# Designing an antibody Fv against a YdbS-like PH domain

The site on this Paenibacillus YdbS-like PH domain-containing protein posed a problem of mixed chemistry: hydrophobic side chains lay among glutamates and lysines, so a binder had to cover nonpolar surface without stranding charges. All structures and outcomes here came from computation, not measurement.

Target: MSNSEELVLWEGKPAGISDRLKEKAKLGILNNTTYKITTQRIIIESGLIGKNIEEVELLRVRDLSVKQSLKDKLIGVGSVTVFSDDISNSSVIFEDIQDAHKVKDIIRKAVREEKSAHNISYRENL

Starting Fv: VH: QVQLVQSGGEVKKPGASVKVSCKASGYSLDKNQVSWVRQAPGQGLEWMGWIVSRYDSENYEQKFQGRVTMTTDTSTGTAYMELRSLTSDDTAVYYCARIRHYFDGTQFQRVFDVWGQGTTVTVSS VL: DIQLTQSPDSLAVSLGERATINCKSSQSLSYSGKYRDSLAWYQQKPGQPPKLLIYWASIRYSGVPDRFSGSGSGTDFTLTISSLQAEDVAVYYCQQDVMMSITFGGGTKVDIK

The predicted pose of the binder on its target:
């Protein structure tokens, strides 16, 4: 392959501490979820059988947000929502991850660098 | 042409810390993951963690959380691994390694394609 | 955590004969069941760091002789040395990279009979 190498920049999983996350962990759903940020995309892998993979290309990212409940803030977790310009699919969520603000900043930096490498104006990005 | 050259062996007492260096040439430590793997005498390989310093991203294996710190100095091209609160169970050869990413369109595989020569750390009273 | 179990622990094979090393994982190494398996093989000679041989279960790394081949899928994997040479005396390790975990098998020592 003559394309530039795609690298994993960050990897994480749900911390399993919020009330919703505790219920999902009881069902085993979150033990099989991983999140990745690469030089080209954001990836969510989930499921036990017939694993599901969701991807958002960094070039299509429009906006990022972090949400933390009071409980989440006390234990250092939050959720990062990634908004894309795909008309049929508007967002994906990294649920209940450690250091959510740091992860948002990693995504923002990766998006900026990918758009810069493809000569895309940063005006479409935060 | 990629080379990873590590610092020399060390003898430490229980409770001390060790900091092993790994100088890279022909390889950027900027965006690429640097990994550390150790091997106790007569034992197999044990992954310790990896770091991408440009993104302030680190992943440590659970058993080393709180005891290990991995850093890089991009101006000198040198990676560091510090292991604290040493015990005799930490006696091992410590390797730094380049992570090569393979992607098949859906899945990633990370492998260690270039290794440092290893640094022997002996922990004895 | 995914455990990798290698068998046998050691193996003695005559020069020019076939050596077969097995690696079994506690879980499937193919996330979708449709794609490649995240299994690698390494060779480690005494006093040396490991050396990558095989990735994606069956693809030889650059410079690796044709006598080394990898096979298997899902949970059962095999490294084969079709005609053992003197320089192949080493310990061989399998490695997986699934679910944010990197683990190695316990190793298989290959010696000349």
């Amino acid at each position: 392959m003559s394309n530039s190498e795609e690298l994993v920049l960050w990897e994480g999983k749900p911390a399993g501490i919020s009330d919703r996350l505790k219920e999902k962990a009881k069902l085993g759903i979150l033990n099989n979820t991983t999140y990745k940020i690469t030089t080209q995309r954001i990836i969510i892998e989930s499921g036990l059988i017939g694993k599901n993979i969701e991807e958002v290309e960094l070039l299509r990212v429009r906006d990022l947000s972090v949400k933390q409940s009071l409980k989440d803030k006390l234990i250092g977790v939050g959720s990062v929502t990634v908004f894309s310009d795909d008309i049929s699919n508007s967002s994906v969520i990294f649920e209940d991850i450690q250091d959510a603000h740091k992860v948002k900043d990693i995504i923002r930096k990766a998006v900026r660098e990918e758009k810069s490498a493809h000569n895309i104006s940063y005006r479409e990005n935060l | 042409q990629v080379q990873l050259v590590q610092s020399g062996g060390e003898v430490k007492k229980p409770g001390a810390s060790v900091k092993v260096s790994c100088k890279a040439s022909g390889y950027s430590l900027d965006k690429n993951q640097v990994s550390w793997v150790r091997q106790a005498p007569g034992q197999g390989l044990e992954w310790m963690g990896w770091i991408v310093s440009r993104y302030d991203s680190e992943n440590y294996e659970q058993k080393f959380q709180g005891r290990v710190t991995m850093t890089t100095d991009t101006s000198t091209g040198t990676a560091y691994m510090e292991l604290r609160s040493l015990t005799s169970d930490d006696t091992a050869v410590y390797y730094c390694a380049r992570i090569r990413h393979y992607f098949d369109g859906t899945q990633f595989q990370r492998v260690f394609d270039v290794w440092g020569q290893g640094t022997t750390v002996t922990v004895s009273s | 955590d995914i455990q990798l179990t290698q068998s046998p622990d050691s193996l003695a094979v005559s020069l020019g004969e076939r050596a077969t090393i097995n690696c079994k994982s506690s879980q499937s190494l193919s996330y979708s069941g449709k794609y490649r398996d995240s299994l690698a093989w390494y060779q480690q000679k005494p006093g040396q760091p490991p050396k990558l041989l095989i990735y994606w279960a069956s693809i030889r790394y650059s410079g690796v002789p044709d006598r080394f081949s990898g096979s298997g899928s899902g949970t059962d994997f095999t490294l084969t040395i079709s005609s053992l040479q003197a320089e192949d005396v080493a310990v061989y390790y399998c490695q997986q990279d699934v679910m944010m975990s990197i683990t190695f098998g316990g190793g298989t020592k290959v010696d000349i009979k």

Numbering is sequential along each chain. Binder residues are marked VH or VL, and unmarked residues belong to the target. Each trial mutated the template, the best design up to that point.

## Trial 1: VH Y55M/S57L/H101Y, VL M100D

VH Y55 packed against L9, I106, K109 and A110, while VH S57 and VH H101 hydrogen-bonded to the backbone of L9 and V8, respectively. VL M100 lay along E11, G12, K13 and T34.

The mutations sharply lowered predicted affinity, and the template stayed. No reliable pose emerged. Lost hydrogen bonds and an aspartate near E11 were plausible causes.

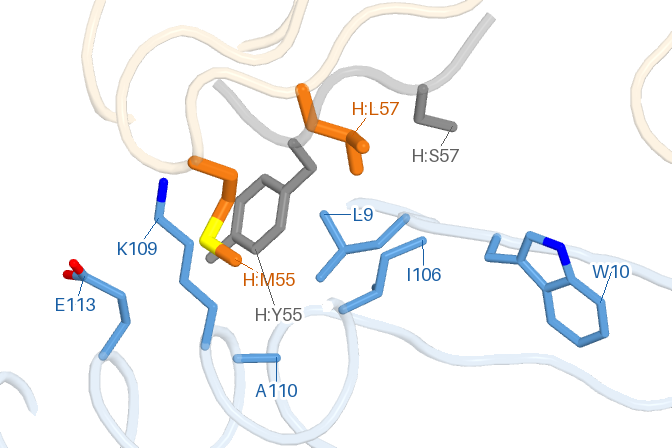
VH Y55M/S57L near L9, W10 and E113, with old side chains gray, new ones orange and target residues blue. Here and below, any dashes link polar atoms that lie close in one sampled model; the discussion ignores those that don't recur across predictions.

## Trial 2: VH H101Y/F103W, VL Y31W/M99S

VH H101 bonded to E5 and V8, VH F103 contacted E6 and R41, VL Y31 rested on E45 and K51, and VL M99 touched N32.

This binder was predicted to grip less firmly and was dropped. VH Y101 still packed but lacked histidine's hydrogen bonds, a possible cause. VH W103 traded E6 for I43, VL W31 kept the same partners, and VL S99 lost contact.

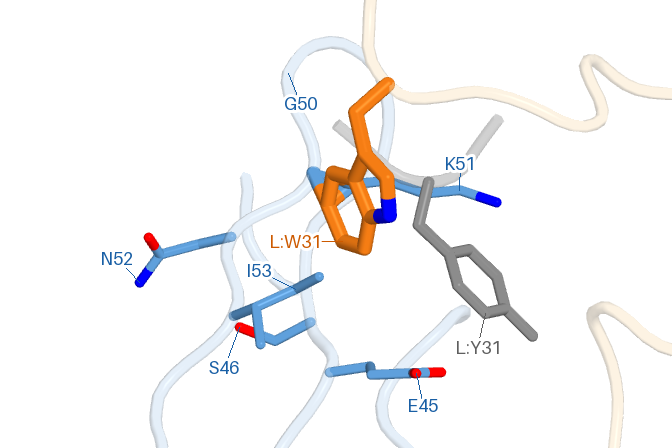
VL Y31W near E45 and K51, with the old binder overlaid on the new pose.

## Trial 3: VH S28I, VL V98Y

Neither original residue touched the target consistently.

Predicted binding improved, making this the template. VL Y98 hydrogen-bonded to K13, while VH I28 remained out of contact. The pose also shifted, adding packing by VH Y55 and VH D56 but costing several polar contacts, so the gain could not be assigned to one bond.

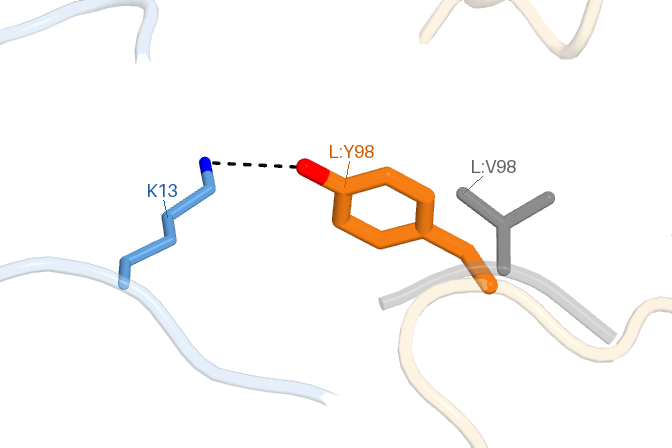
VL V98Y near K13, with the old binder overlaid on the new pose.

## Trial 4: VH L29V/T106A

VH L29 had no stable contact, and VH T106 only grazed E45.

The modelled interface was likely better than the template's, and both mutations were kept. VH A106 packed against I43 and I53, while VH V29 stayed clear of the target. A small nonpolar group may have suited the isoleucines better than threonine's hydroxyl.

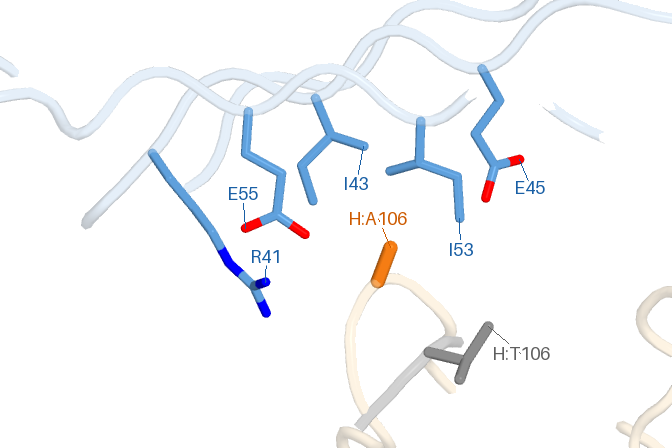
VH T106A near I43, E45 and I53.

## Trial 5: VH Y55W/S57D/G105K, VL Y98I

VH Y55 covered L9, T39, K109, A110 and E113. VH S57 bonded to the L9 backbone, the VH G105 backbone bonded to R41, and VL Y98 now only brushed K13.

Predicted affinity fell far below the template's, and the set was discarded. The complex could not be modelled confidently. Aspartate beside nonpolar L9, or lysine beside positive R41, may have been responsible.

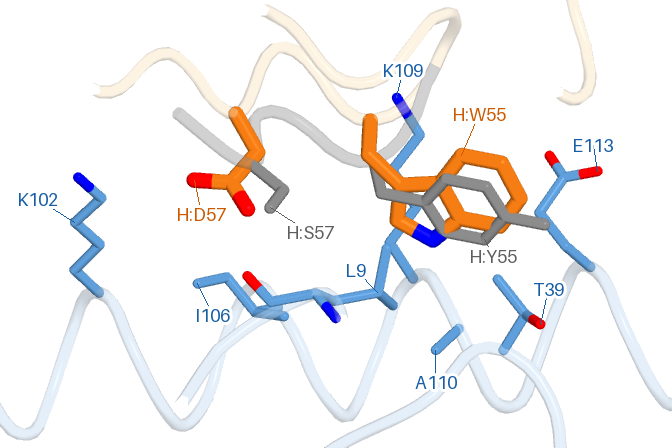
VH Y55W/S57D near L9, K109 and E113.

## Trial 6: VH R110T, VL S32T

VH R110 formed a salt bridge with E11, and VL S32 lightly touched I49 and K51.

The resulting binder was expected to hold much less firmly, so the template remained. VH T110 lost contact, and VL T32 merely grazed E45. Since the VL change was conservative, the missing salt bridge seemed the likelier cause.

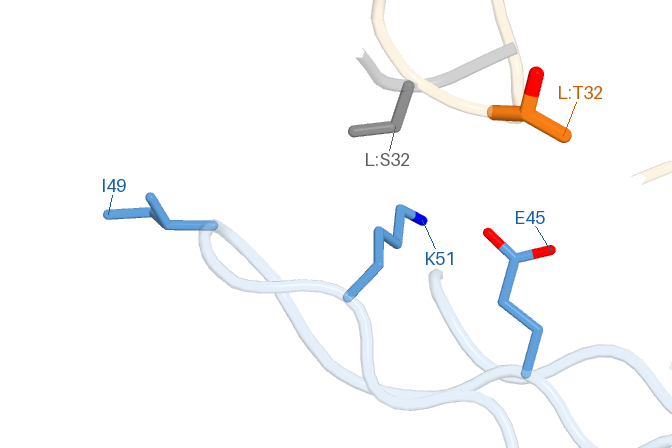
VL S32T near E45, I49 and K51.

## Trial 7: VH N32R/V52L/F103K, VL S32W

VH N32 skimmed L7, VH V52 packed against L9, and VH F103 contacted E6, V8 and T38. VL S32 was at the edge of I49 and K51.

Computed binding improved, and all four mutations entered the template. VH R32 and VH K103 formed salt bridges with E5 and E6, respectively, although the lysine also approached positive R41. VL W32 spread over S46, G47 and K51, whereas VH L52 made only light contact. Charge pairing and broader loop coverage probably helped, but neither was isolated.

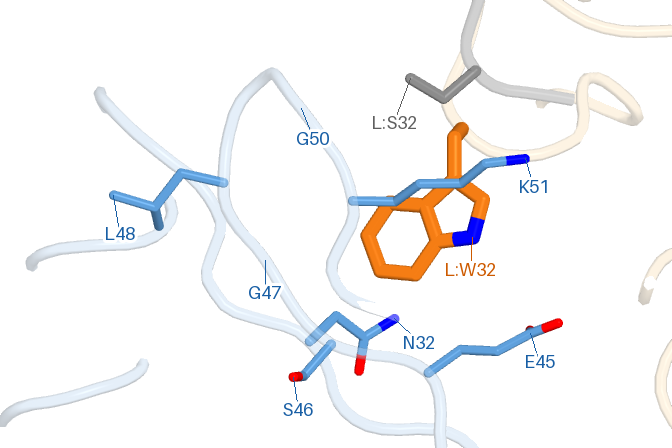
VL S32W near S46, G47 and K51.

## Trial 8: VH W50Y/Y55W/G105Y/R110F

VH W50 grazed L9, VH Y55 spanned L9 and the helix around A110, VH G105 bonded to R41, and VH R110 paired with E11.

The predicted interface was likely worse, leaving the template unchanged. VH Y50 lost contact, VH W55 gained L7 but lost K109, and VH Y105 added I53 and E55. VH F110 packed against V8. The added aromatic contacts apparently could not offset losses that included the E11 salt bridge.

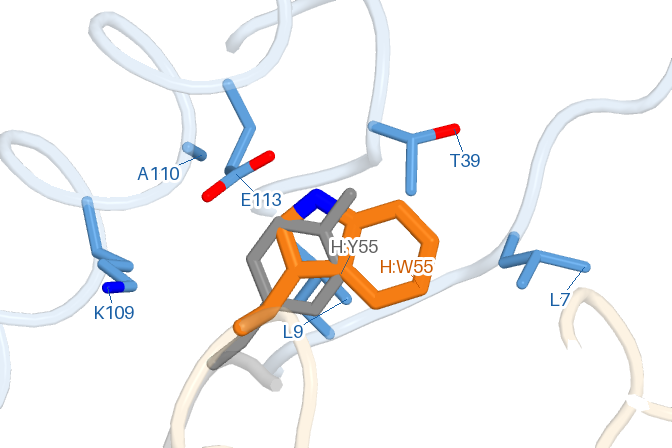
VH Y55W near L7, L9, A110 and E113.

## Trial 9: VH R32W/Q33M/R110H, VL Y98D

VH R32 and VH R110 paired with E5 and E11, VH Q33 bonded to the V8 backbone, and VL Y98 brushed K13.

These mutations lowered predicted affinity and were not kept. Both salt bridges and the glutamine's hydrogen bond disappeared, VH H110 settled against V8, and VL D98 put negative charge near E11. Poorer charge matching was the probable explanation.

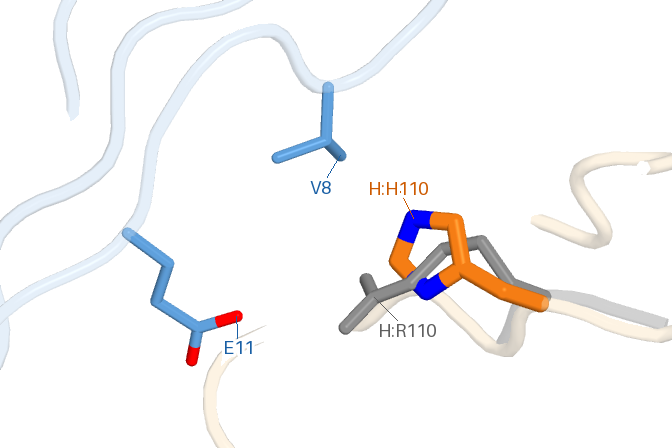
VH R110H near V8 and E11.

## Trial 10: VH R32H/F108V, VL W32S/M100L

VH R32 paired with E5, and VH F108 covered E6, V8, K36 and T38. VL W32 lay on S46, G47 and K51, and VL M100 on V8, W10 and E11.

The modelled grip was far weaker, and the template stood. VH H32 offered E5 a hydrogen bond but no salt bridge, VH V108 reached only V8, and VL S32 made glancing contacts. VL L100 shifted toward G12 and K13. Shrinking two aromatics probably cost substantial packing.

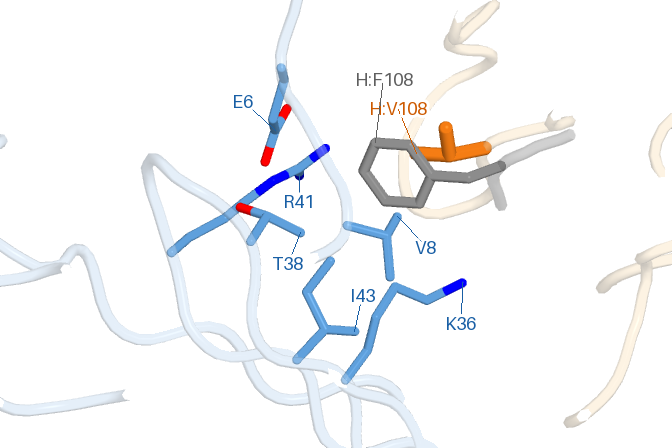
VH F108V near E6, V8, K36 and T38.

## Trial 11: VH R100K, VL G33S

VH R100 grazed E5, and VL G33 had no lasting contact.

Predicted binding held about steady, so the template was retained. The replacements were just as peripheral, which probably explained the tolerance, although VL Y31 lost its contacts with E45.

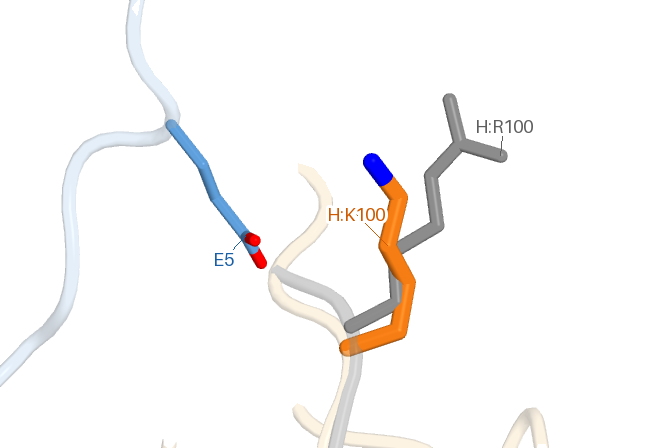
VH R100K near E5.

## Trial 12: VH R54G/A106F

VH R54 formed a salt bridge with E113. VH A106 packed against I43 and I53, with a backbone hydrogen bond to K36.

The computed interface was likely worse, and the pair was rejected. VH G54 hardly reached E113. VH F106 added R41 and E55 but lost the K36 bond, suggesting that extra bulk did not repay the missing polar contacts.

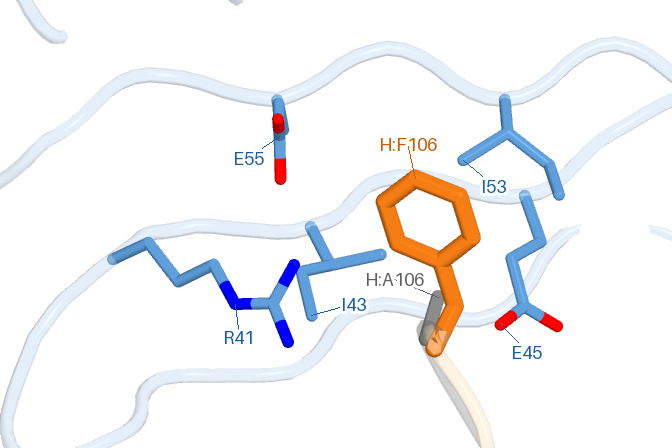
VH A106F near R41, I43, I53 and E55.

## Trial 13: VL Y35N/M100L

VL Y35 lacked a persistent contact. VL M100 packed against V8, W10 and E11, and its backbone bonded to E11.

Predicted affinity stayed near baseline, and the template did not change. VL N35 remained out of contact, while VL L100 reproduced methionine's interactions. A similar-sized hydrophobic residue evidently sufficed, making this mutation an unlikely main cause in trial 10.

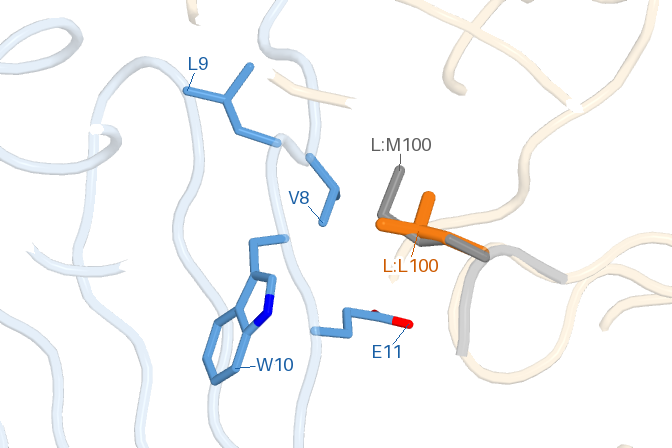
VL M100L near V8, W10 and E11.

## Trial 14: VH K31V/Y55L

VH K31 brushed L7, and VH Y55 contacted L9, T39, K109, A110 and E113.

This binder was predicted to hold less firmly and was set aside. VH V31 lost contact, and VH L55 retained only L9 and K109, probably because it lacked the ring's reach. The VH R32 salt bridge and VH Q33 hydrogen bond also vanished.

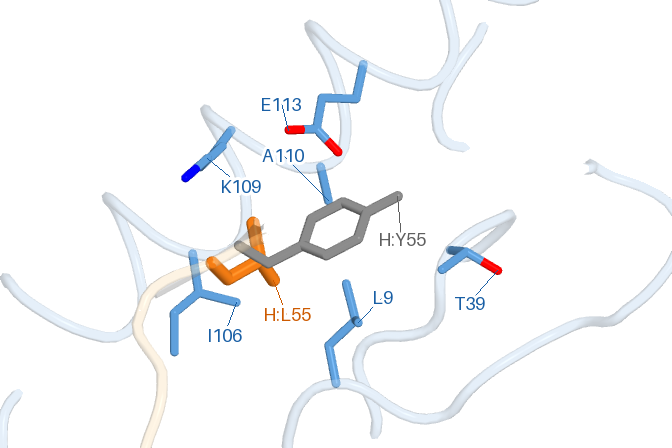
VH Y55L near L9, K109, A110 and E113.

## Trial 15: VH Y55P, VL Y35L

VH Y55 bridged L9, T39 and the helix, while VL Y35 had no regular partner.

Predicted binding deteriorated, and the template stayed. VL L35 gained no contact, and VH P55 kept most of tyrosine's partners except T39. However, VH Q33 and VH S57 lost their hydrogen bonds to the target backbone, perhaps because proline constrained the loop.

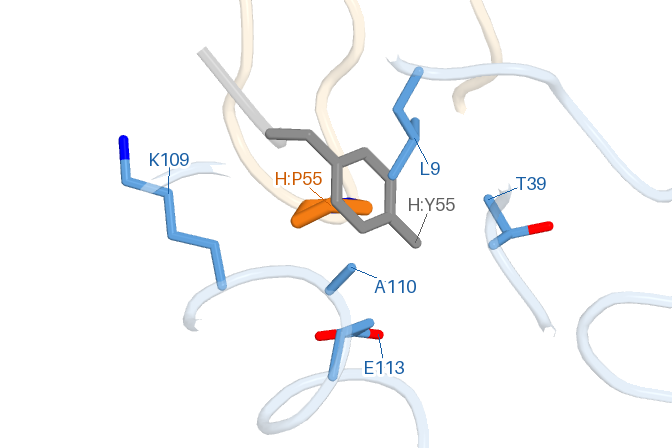
VH Y55P near L9, T39 and A110.

## The final design

The best design came from trial 7 and carried VH S28I/L29V/N32R/V52L/F103K/T106A and VL S32W/V98Y. Its modelled interface was confident, and its predicted binding was far better than the starting Fv's.

Final Fv: VH: QVQLVQSGGEVKKPGASVKVSCKASGYIVDKRQVSWVRQAPGQGLEWMGWILSRYDSENYEQKFQGRVTMTTDTSTGTAYMELRSLTSDDTAVYYCARIRHYKDGAQFQRVFDVWGQGTTVTVSS VL: DIQLTQSPDSLAVSLGERATINCKSSQSLSYWGKYRDSLAWYQQKPGQPPKLLIYWASIRYSGVPDRFSGSGSGTDFTLTISSLQAEDVAVYYCQQDYMMSITFGGGTKVDIK

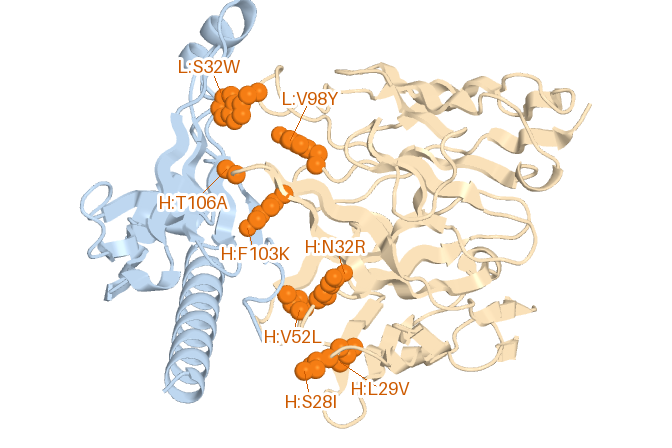
The final complex, with the target pale blue, the binder pale orange and mutated side chains as orange spheres.

## What the target wanted

The predictions favored positive side chains facing the glutamates: VH R32 at E5, VH K103 at E6, VH R110 at E11 and VH R54 at E113. They also favored polar residues at VH Q33, VH S57 and VH H101, which bonded to the backbone of V8 and L9.

Preferred packing came from aromatics at VH Y55, VH F108 and VL W32, a small side chain at VH A106, and methionine or leucine at VL position 100. Every variant replacing VH Y55 or VH R110 fared worse, although always alongside other mutations. The predictions argued against removing salt bridges, shrinking those aromatics, placing acids near E11, or trading hydrogen bonds for bulk.